User: The target is the abasic site processing protein from Halieaceae.

Target sequence: MASKVLQTRPMCGRYVLTVNNRPELKTLGIEVRDRFNIAPQTEVLVLDETETPVLKPWDYSPSWADPAMHLINARSETLRQKPAFRGAKRCVFLADGWYEWHRDHRGKTPYYHHLGQELLYFAGIYNETSGCAIVTREAHDNLQFVHHRQPVLLESRAVPHWLEGHDLFASAISHQVECYPVSQAVNSPGNDGPSLIDPRQYQPTSSPTPALGESGDLFD

Starting binder: FSKEALAAFKGLMLLKFKDFRGWSDEQIEEFARKKVRKRFPDASPEEFERLMEIVMGVIRRKLRGE

Predicted complex (target, then binder):
């Protein structure tokens, strides 16, 4: 198992894309289906730098890297400085929403983040010899309570400008994002289905030692 | 993806990326009619109206999300 210290699995590493109510996605046919638990190392739908939809592995691993790298994220704060991203092309991930885990002393709780029925556009990068990674930023204030990082969200009007090379890392759209806790079933990448985003499936984490008689825990 | 699927997708996504701020409803509808006619010049009246329904649905959904 990979080290937890490296911010790997829960950070901007799971998302949802559905087709059913999206005529633009239905045009792509049966090859694009509802996915409620999109995970790293799988093929995902992105728009490449020409705004062309393509399926690419969610695994930025340029062939020249030694030792080999496998990145699912790239930090916007250092995107232009890191040698790993030299020559990377820009793409856009399409999503209904994403999951992020809130960690506290009781455990980890997955929260589903969404913009109502609107499609989200994650800024991304890819390498022609490899897959793609989500560009991340510090989470907007309304989302910080869940996790300190979030995907860079592009307004729809900004998508062509991002693909052309303009850095658009701040977006007002982040303050409109809502989130709610969901079932721990999403933790297993093999689970899929609409129940994963159903808030009624959330079950609070059981605690074998309730916080009886310790009022000082009010700060967490 | 087929060439037809790619063209249809790009056409609808162009609508989602376009900035309609300041446009009247009439301007938007006329724009959509021109787009649909240009892309589907051989569409029957029934097909044209179905395509207009899809296009206007995409635009209105986008405008409501603003």

Expert: Every structure and binding effect discussed here is a computed prediction, presumably a reasonable guess, and none is measured.

User: The first candidate is F17->Y. The binder's F17 rests against target L47, E51, Y121, S156, V159 and P160. How does the change alter recognition of the target?

Expert: Predicted recognition worsens greatly, with no reliable bound arrangement. Tyrosine adds only a hydroxyl, so this largely nonpolar site may lack room or a hydrogen-bond partner for it. The starting design remains the incumbent.

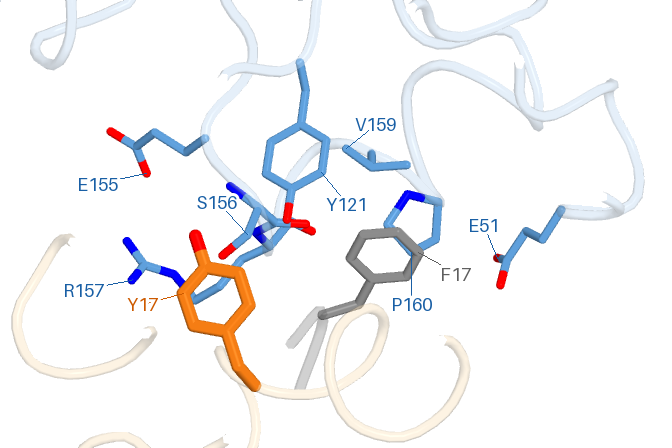
F17->Y overlaid on the earlier pose near target Y121, V159 and P160, with the old side chain gray, the new one orange and target residues blue. Throughout, dashed lines are the polar contacts of just the one model drawn; the discussion ignores those that don't recur across predictions.

User: Next come F9->H, K16->N, R21->A and I54->F together. Binder F9 touches target E24, L28, L47 and P53, while K16 forms a salt bridge with target E24 and a backbone hydrogen bond to S156. Binder R21 lies against the like-charged target R157, and I54 meets target P23. Does this help or hurt?

Expert: It is predicted to hurt badly, leaving the binder's placement uncertain. A more polar ring among leucines and a lost salt bridge are plausible causes, but the simultaneous changes cannot be separated.

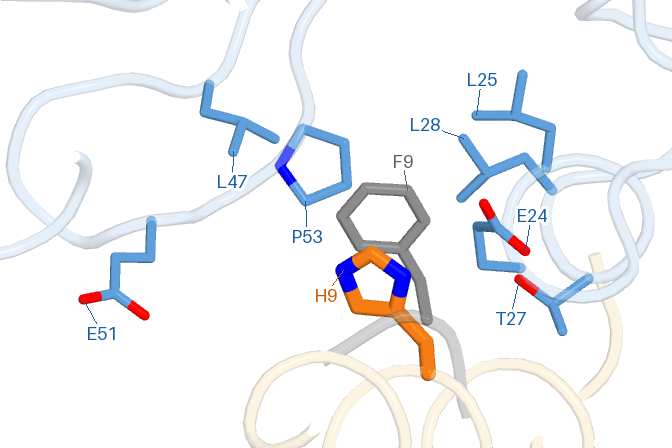
F9->H overlaid on the earlier pose near target L28, L47 and P53.

User: Take A8->Q, F9->M, L12->Y and R61->P. Besides F9's contacts, binder A8 touches target T27, L12 touches P23 and E24, and R61 hydrogen-bonds to the target backbone at N21 and Q117. Should I expect a boost in binding?

Expert: No, expect a steep decline, with no dependable docked structure. Proline could disrupt the binder's third helix, and methionine lacks F9's flat ring, though neither can be singled out.

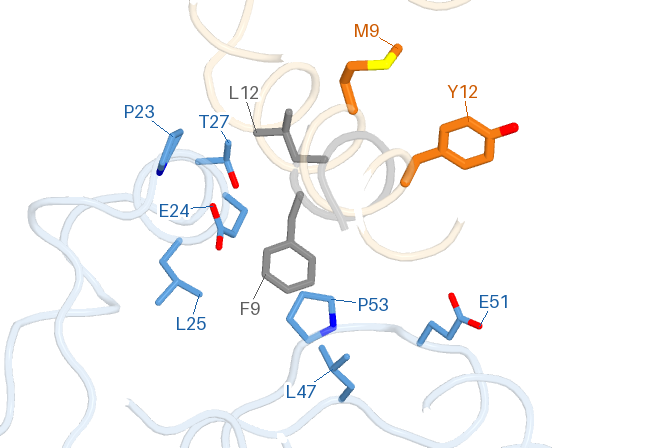
F9->M and L12->Y overlaid on the earlier pose near target P23, E24 and L47.

User: Binder K62 hydrogen-bonds to target S156. Is K62->E better, worse or the same as the incumbent?

Expert: Far worse in the prediction, which settles on no clear complex. Glutamate cannot donate that hydrogen bond, and its negative charge may be unwelcome near target E118.

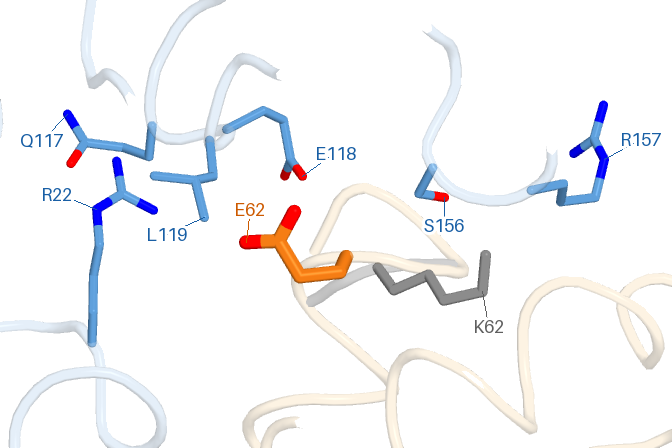
K62->E overlaid on the earlier pose near target E118, S156 and R157.

User: What is the expected outcome of F17->S, at the binder ring that lies against target L47, Y121, V159 and P160?

Expert: Probably diminished binding, and the model cannot place the binder with confidence. Small, polar serine would presumably leave most of that nonpolar surface uncovered.

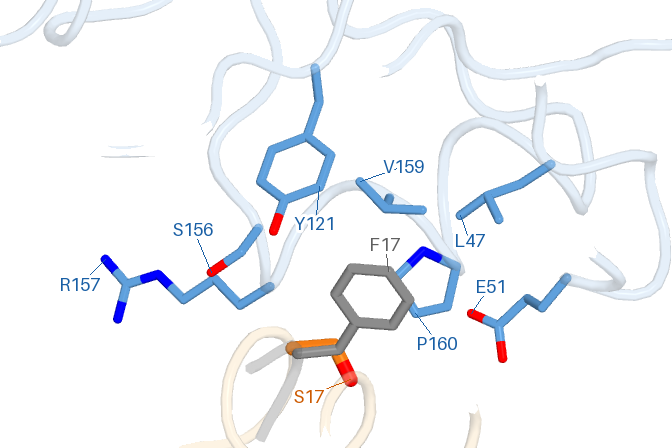
F17->S with target L47, Y121, V159 and P160.

User: How does F9->R affect recognition? Binder F9 sits among target E24, L28, L47 and P53.

Expert: Modelled recognition worsens sharply, and no trustworthy pose emerges. Although E24 offers an opposite charge, putting arginine among leucines and a proline probably costs more than any pairing returns.

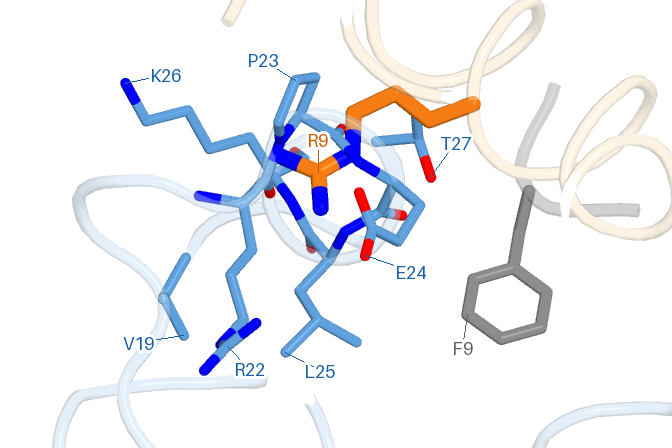
F9->R overlaid on the earlier pose near target P23, E24 and T27.

User: Binder D25, in the second helix, has no consistent contact with the target. Does D25->E help or hurt?

Expert: It is predicted to help, and this candidate becomes the incumbent. E25 also stays off the target. Elsewhere, binder K10 trades its contacts with target T52 for a salt bridge to E51, binder R39 gains a hydrogen bond to T52, and binder R61 loses its bond to target N21. Glutamate generally suits helices better than aspartate, so the benefit may be indirect; the contacts do not settle it.

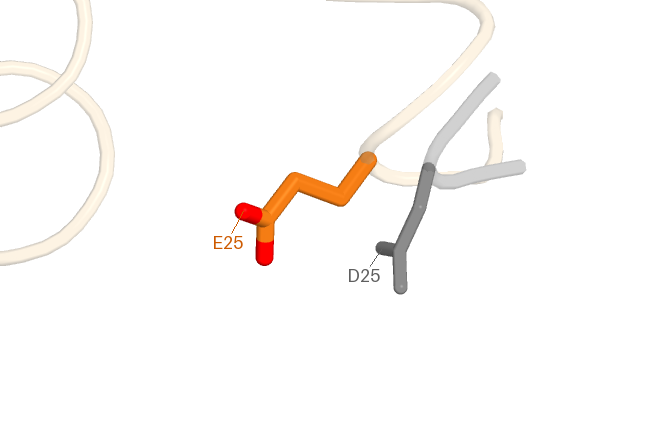
D25->E with the old binder overlaid on the new pose and no target residue close enough to draw.

User: Now K16->N alone. Binder K16 has a salt bridge with target E24 and a backbone hydrogen bond to S156. Should I expect stronger binding?

Expert: No, expect a large decline, with the docking left unresolved. Asparagine could in principle keep a backbone bond, so the likelier problem is the loss of lysine's reach and charge, or asparagine's poorer fit in a helix.

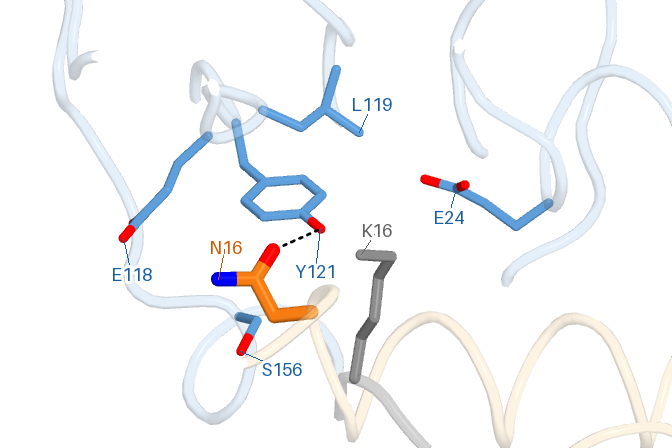
K16->N with target E24, Y121 and S156.

User: F17->K replaces the binder ring that touches target L47, Y121, V159 and P160, as well as E51 and S156. How does it compare with the incumbent?

Expert: It is predicted to be much worse, with no convincing bound structure. Lysine has a long carbon chain, but its charged tip and narrow shape seem a poor substitute for the ring, even with E51 nearby.

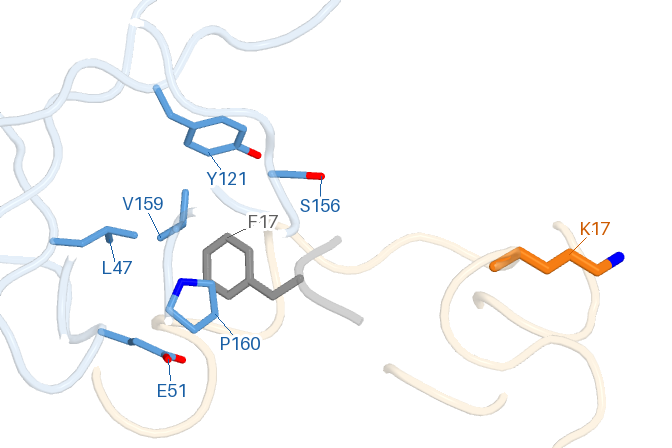
F17->K overlaid on the earlier pose near target L47, E51 and Y121.

User: What should I expect from F9->M by itself, where the binder meets target E24, L28, L47 and P53?

Expert: Probably greatly diminished binding, without a well-defined pose. Methionine is nonpolar too, so hydrophobicity alone appears insufficient. The site seems to need phenylalanine's broad, rigid shape.

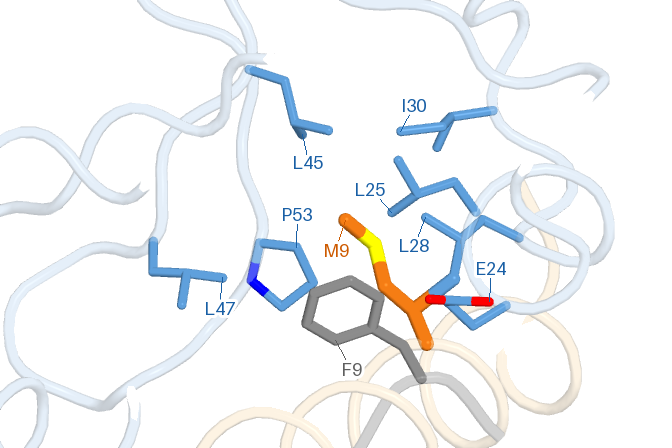
F9->M with target L28, L45, L47 and P53.

User: Binder K18, in a loop, only grazes target R157. What does K18->Y do to recognition?

Expert: Predicted recognition improves, making this the incumbent. Y18 lies against target E51 and P160 and hydrogen-bonds to E51. Binder L6 also reaches target T52 and K10 bonds to the backbone of T50, while R39 loses its bond to T52. Tyrosine probably suits this spot because its ring can cover proline while its hydroxyl serves glutamate.

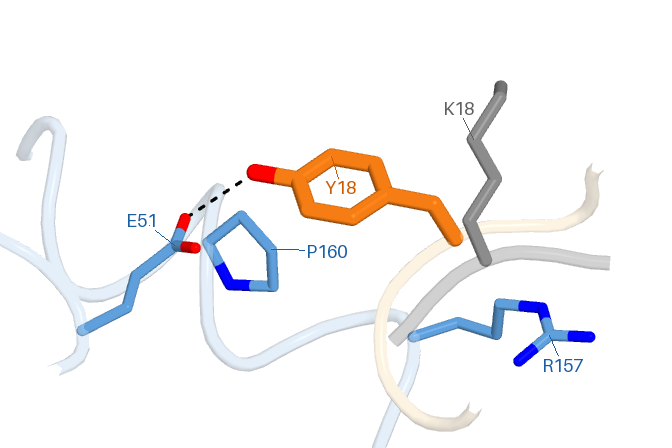
K18->Y with target E51, R157 and P160.

User: Consider A5->Y, K16->Q, Y18->N and D19->N. Binder A5 brushes target T27 and L28, and D19 brushes R157. K16 now makes backbone hydrogen bonds to target S156 and R157, and Y18 engages E51 and P160. Does the set help or hurt?

Expert: It hurts severely in the model, which finds no credible placement. Removing the Y18 ring and the K16 charge could both contribute, as could crowding at position 5, but none is isolated.

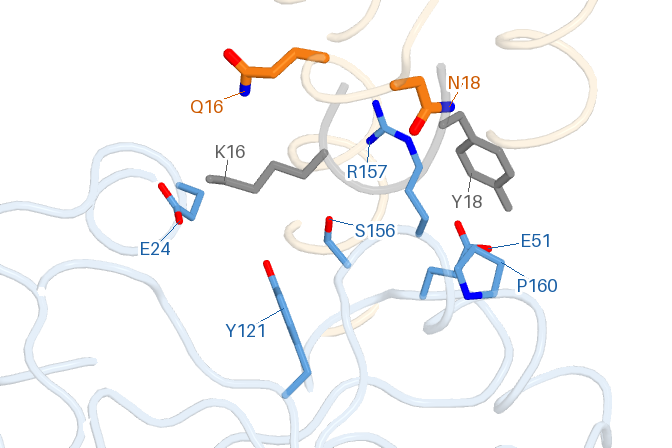
Y18->N and K16->Q overlaid on the earlier pose near target E51, S156 and P160.

User: Binder L12 touches target P23 and E24. Should I expect L12->F to boost binding?

Expert: No, expect essentially no change, so the incumbent stays. F12 touches the same residues. Binder K16 gains contact with target E24, but F1 loses V54 and L55, and L6 loses T52. The position seems to accept a larger nonpolar group without rewarding size alone.

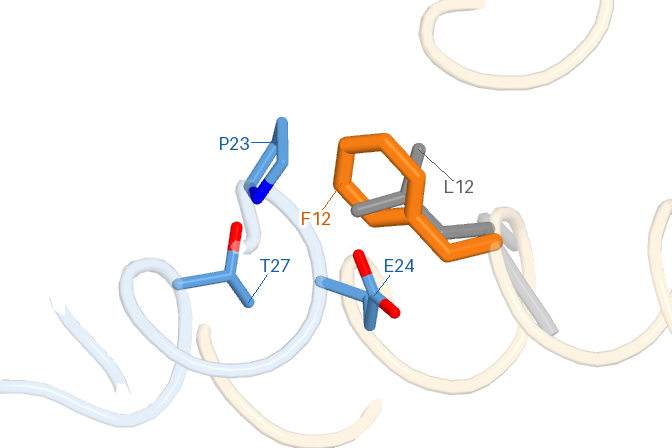
L12->F with target P23, E24 and T27.

User: Now L12->F comes with E29->R, I59->V and K62->Q. Binder L12 touches target P23 and E24, and the others have no lasting target contact in the incumbent. Is this better, worse or the same?

Expert: Better, by prediction, and the whole set enters the incumbent. F12 now reaches target T27 too, while R29, V59 and Q62 make no persistent contact. Binder A5 meets target L28, and K10 and R39 regain T52, although L6 loses T52 and K10 loses its salt bridge to E51. Since L12->F alone is neutral, the other changes probably matter, perhaps by adjusting how the helices sit, but no single one can be credited.

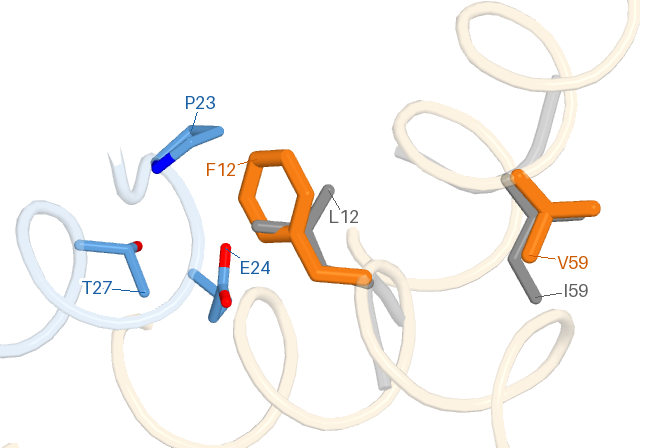
L12->F and I59->V, with target P23, E24 and T27.

User: What is the expected outcome of F9->L, M13->T, L15->F and R39->F? Binder F9 touches target E24, L28, L47, T52 and P53, and M13 touches E24 and Y121. L15 makes a backbone hydrogen bond to target R157, while R39 lies against T50 and T52 and hydrogen-bonds to the latter.

Expert: Probably much diminished binding. L9 keeps only P53, T13 merely skims L47 and E51, F15 has no stable contact, and F39 touches T52 without the hydrogen bond. Binder K10 and F12 also lose contacts, though K10 regains target E51 and D19 meets R157. Smaller side chains at 9 and 13 plausibly hollow out the interface, but the blame cannot be divided.

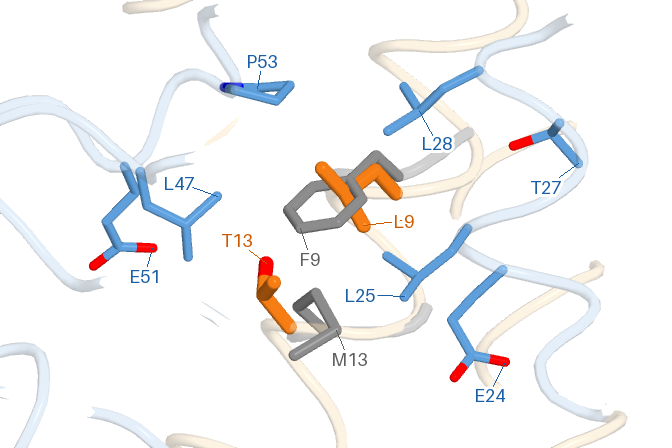
F9->L and M13->T with target E24, L28, L47 and P53.

User: Take K16->R, F17->L, P45->E and Q62->E. Binder K16 has backbone bonds to target S156 and R157, F17 occupies the site around Y121 and V159, and P45 and Q62 have no regular target contact. How does recognition respond?

Expert: Computed recognition worsens greatly. R16 hardly reaches S156 and R157, and L17, E45 and E62 hold no steady contact. Binder F1, K10 and M13 also lose target V54, T52 and Y121, respectively. Losing the F17 ring is a likely cause, though glutamate at 62 also scores poorly alone in the starting design.

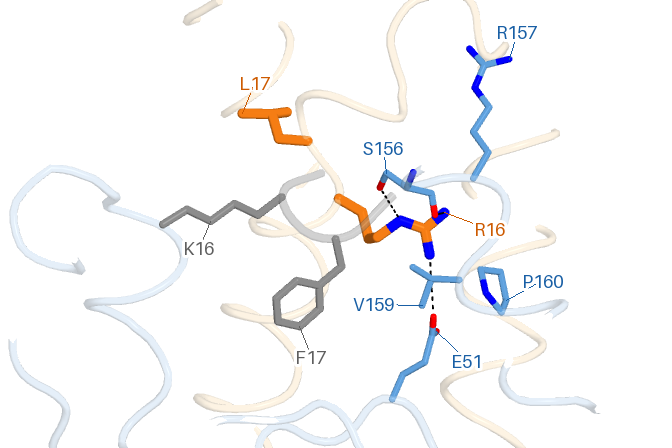
F17->L and K16->R, with the old binder overlaid on the new pose near target S156, R157 and P160.

User: Does F17->S help or hurt in the present incumbent, where binder F17 still touches target L47, E51, Y121, S156, V159 and P160?

Expert: It is predicted to hurt heavily. S17 retains only P160. Binder L15 and K16 lose their backbone bonds to target R157, and M13 loses E24, although L6 gains T52. This suggests that the ring also holds its neighbours in position.

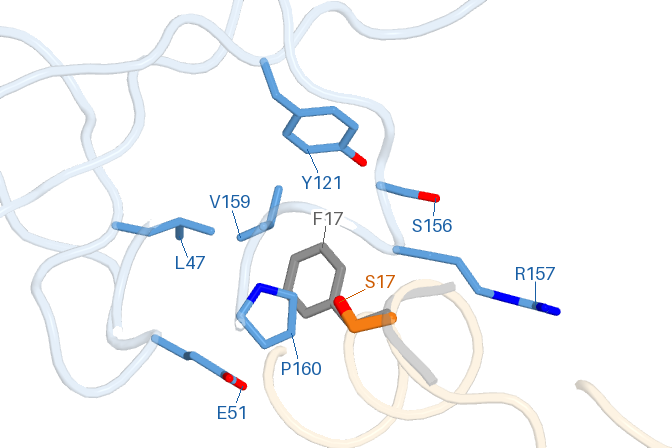
F17->S with target L47, Y121, R157 and P160.

User: Which design is best overall, and what does this target want?

Expert: The best carries L12->F, K18->Y, D25->E, E29->R, I59->V and K62->Q. It has a confidently modelled interface and is predicted to bind far better than the starting design.

Final binder: FSKEALAAFKGFMLLKFYDFRGWSEEQIREFARKKVRKRFPDASPEEFERLMEIVMGVVRRQLRGE

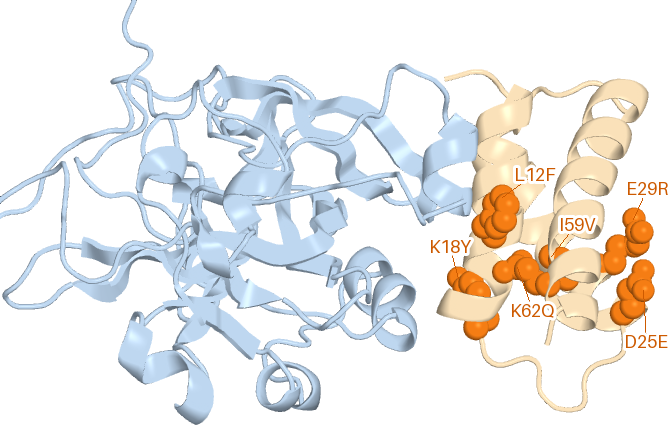
The final complex, with the target pale blue, the binder pale orange and side chains that differ from the start as orange spheres.

The predictions favor an interface carried by the binder's first helix and its flanking loops. They favor phenylalanine at 9, against target L28, L47 and P53, and at 17, against target L47, Y121, V159 and P160. Every replacement tried alone at either position fares worse, even methionine at 9 and tyrosine at 17.

They also favor lysine at 16, whose backbone bonds to target S156 and R157, and tyrosine at 18, which engages target E51 and P160. Position 12 accepts leucine or phenylalanine. Binder F1 and M13 add nonpolar contact, while K10, K35 and R39 meet the target's T50 to T52 stretch, though none of these is tested alone. Away from the interface, glutamate is preferred to aspartate at 25.

On these predictions, avoid shrinking the rings at 9 and 17 or making them polar or charged, and avoid asparagine at 16 and glutamate at 62.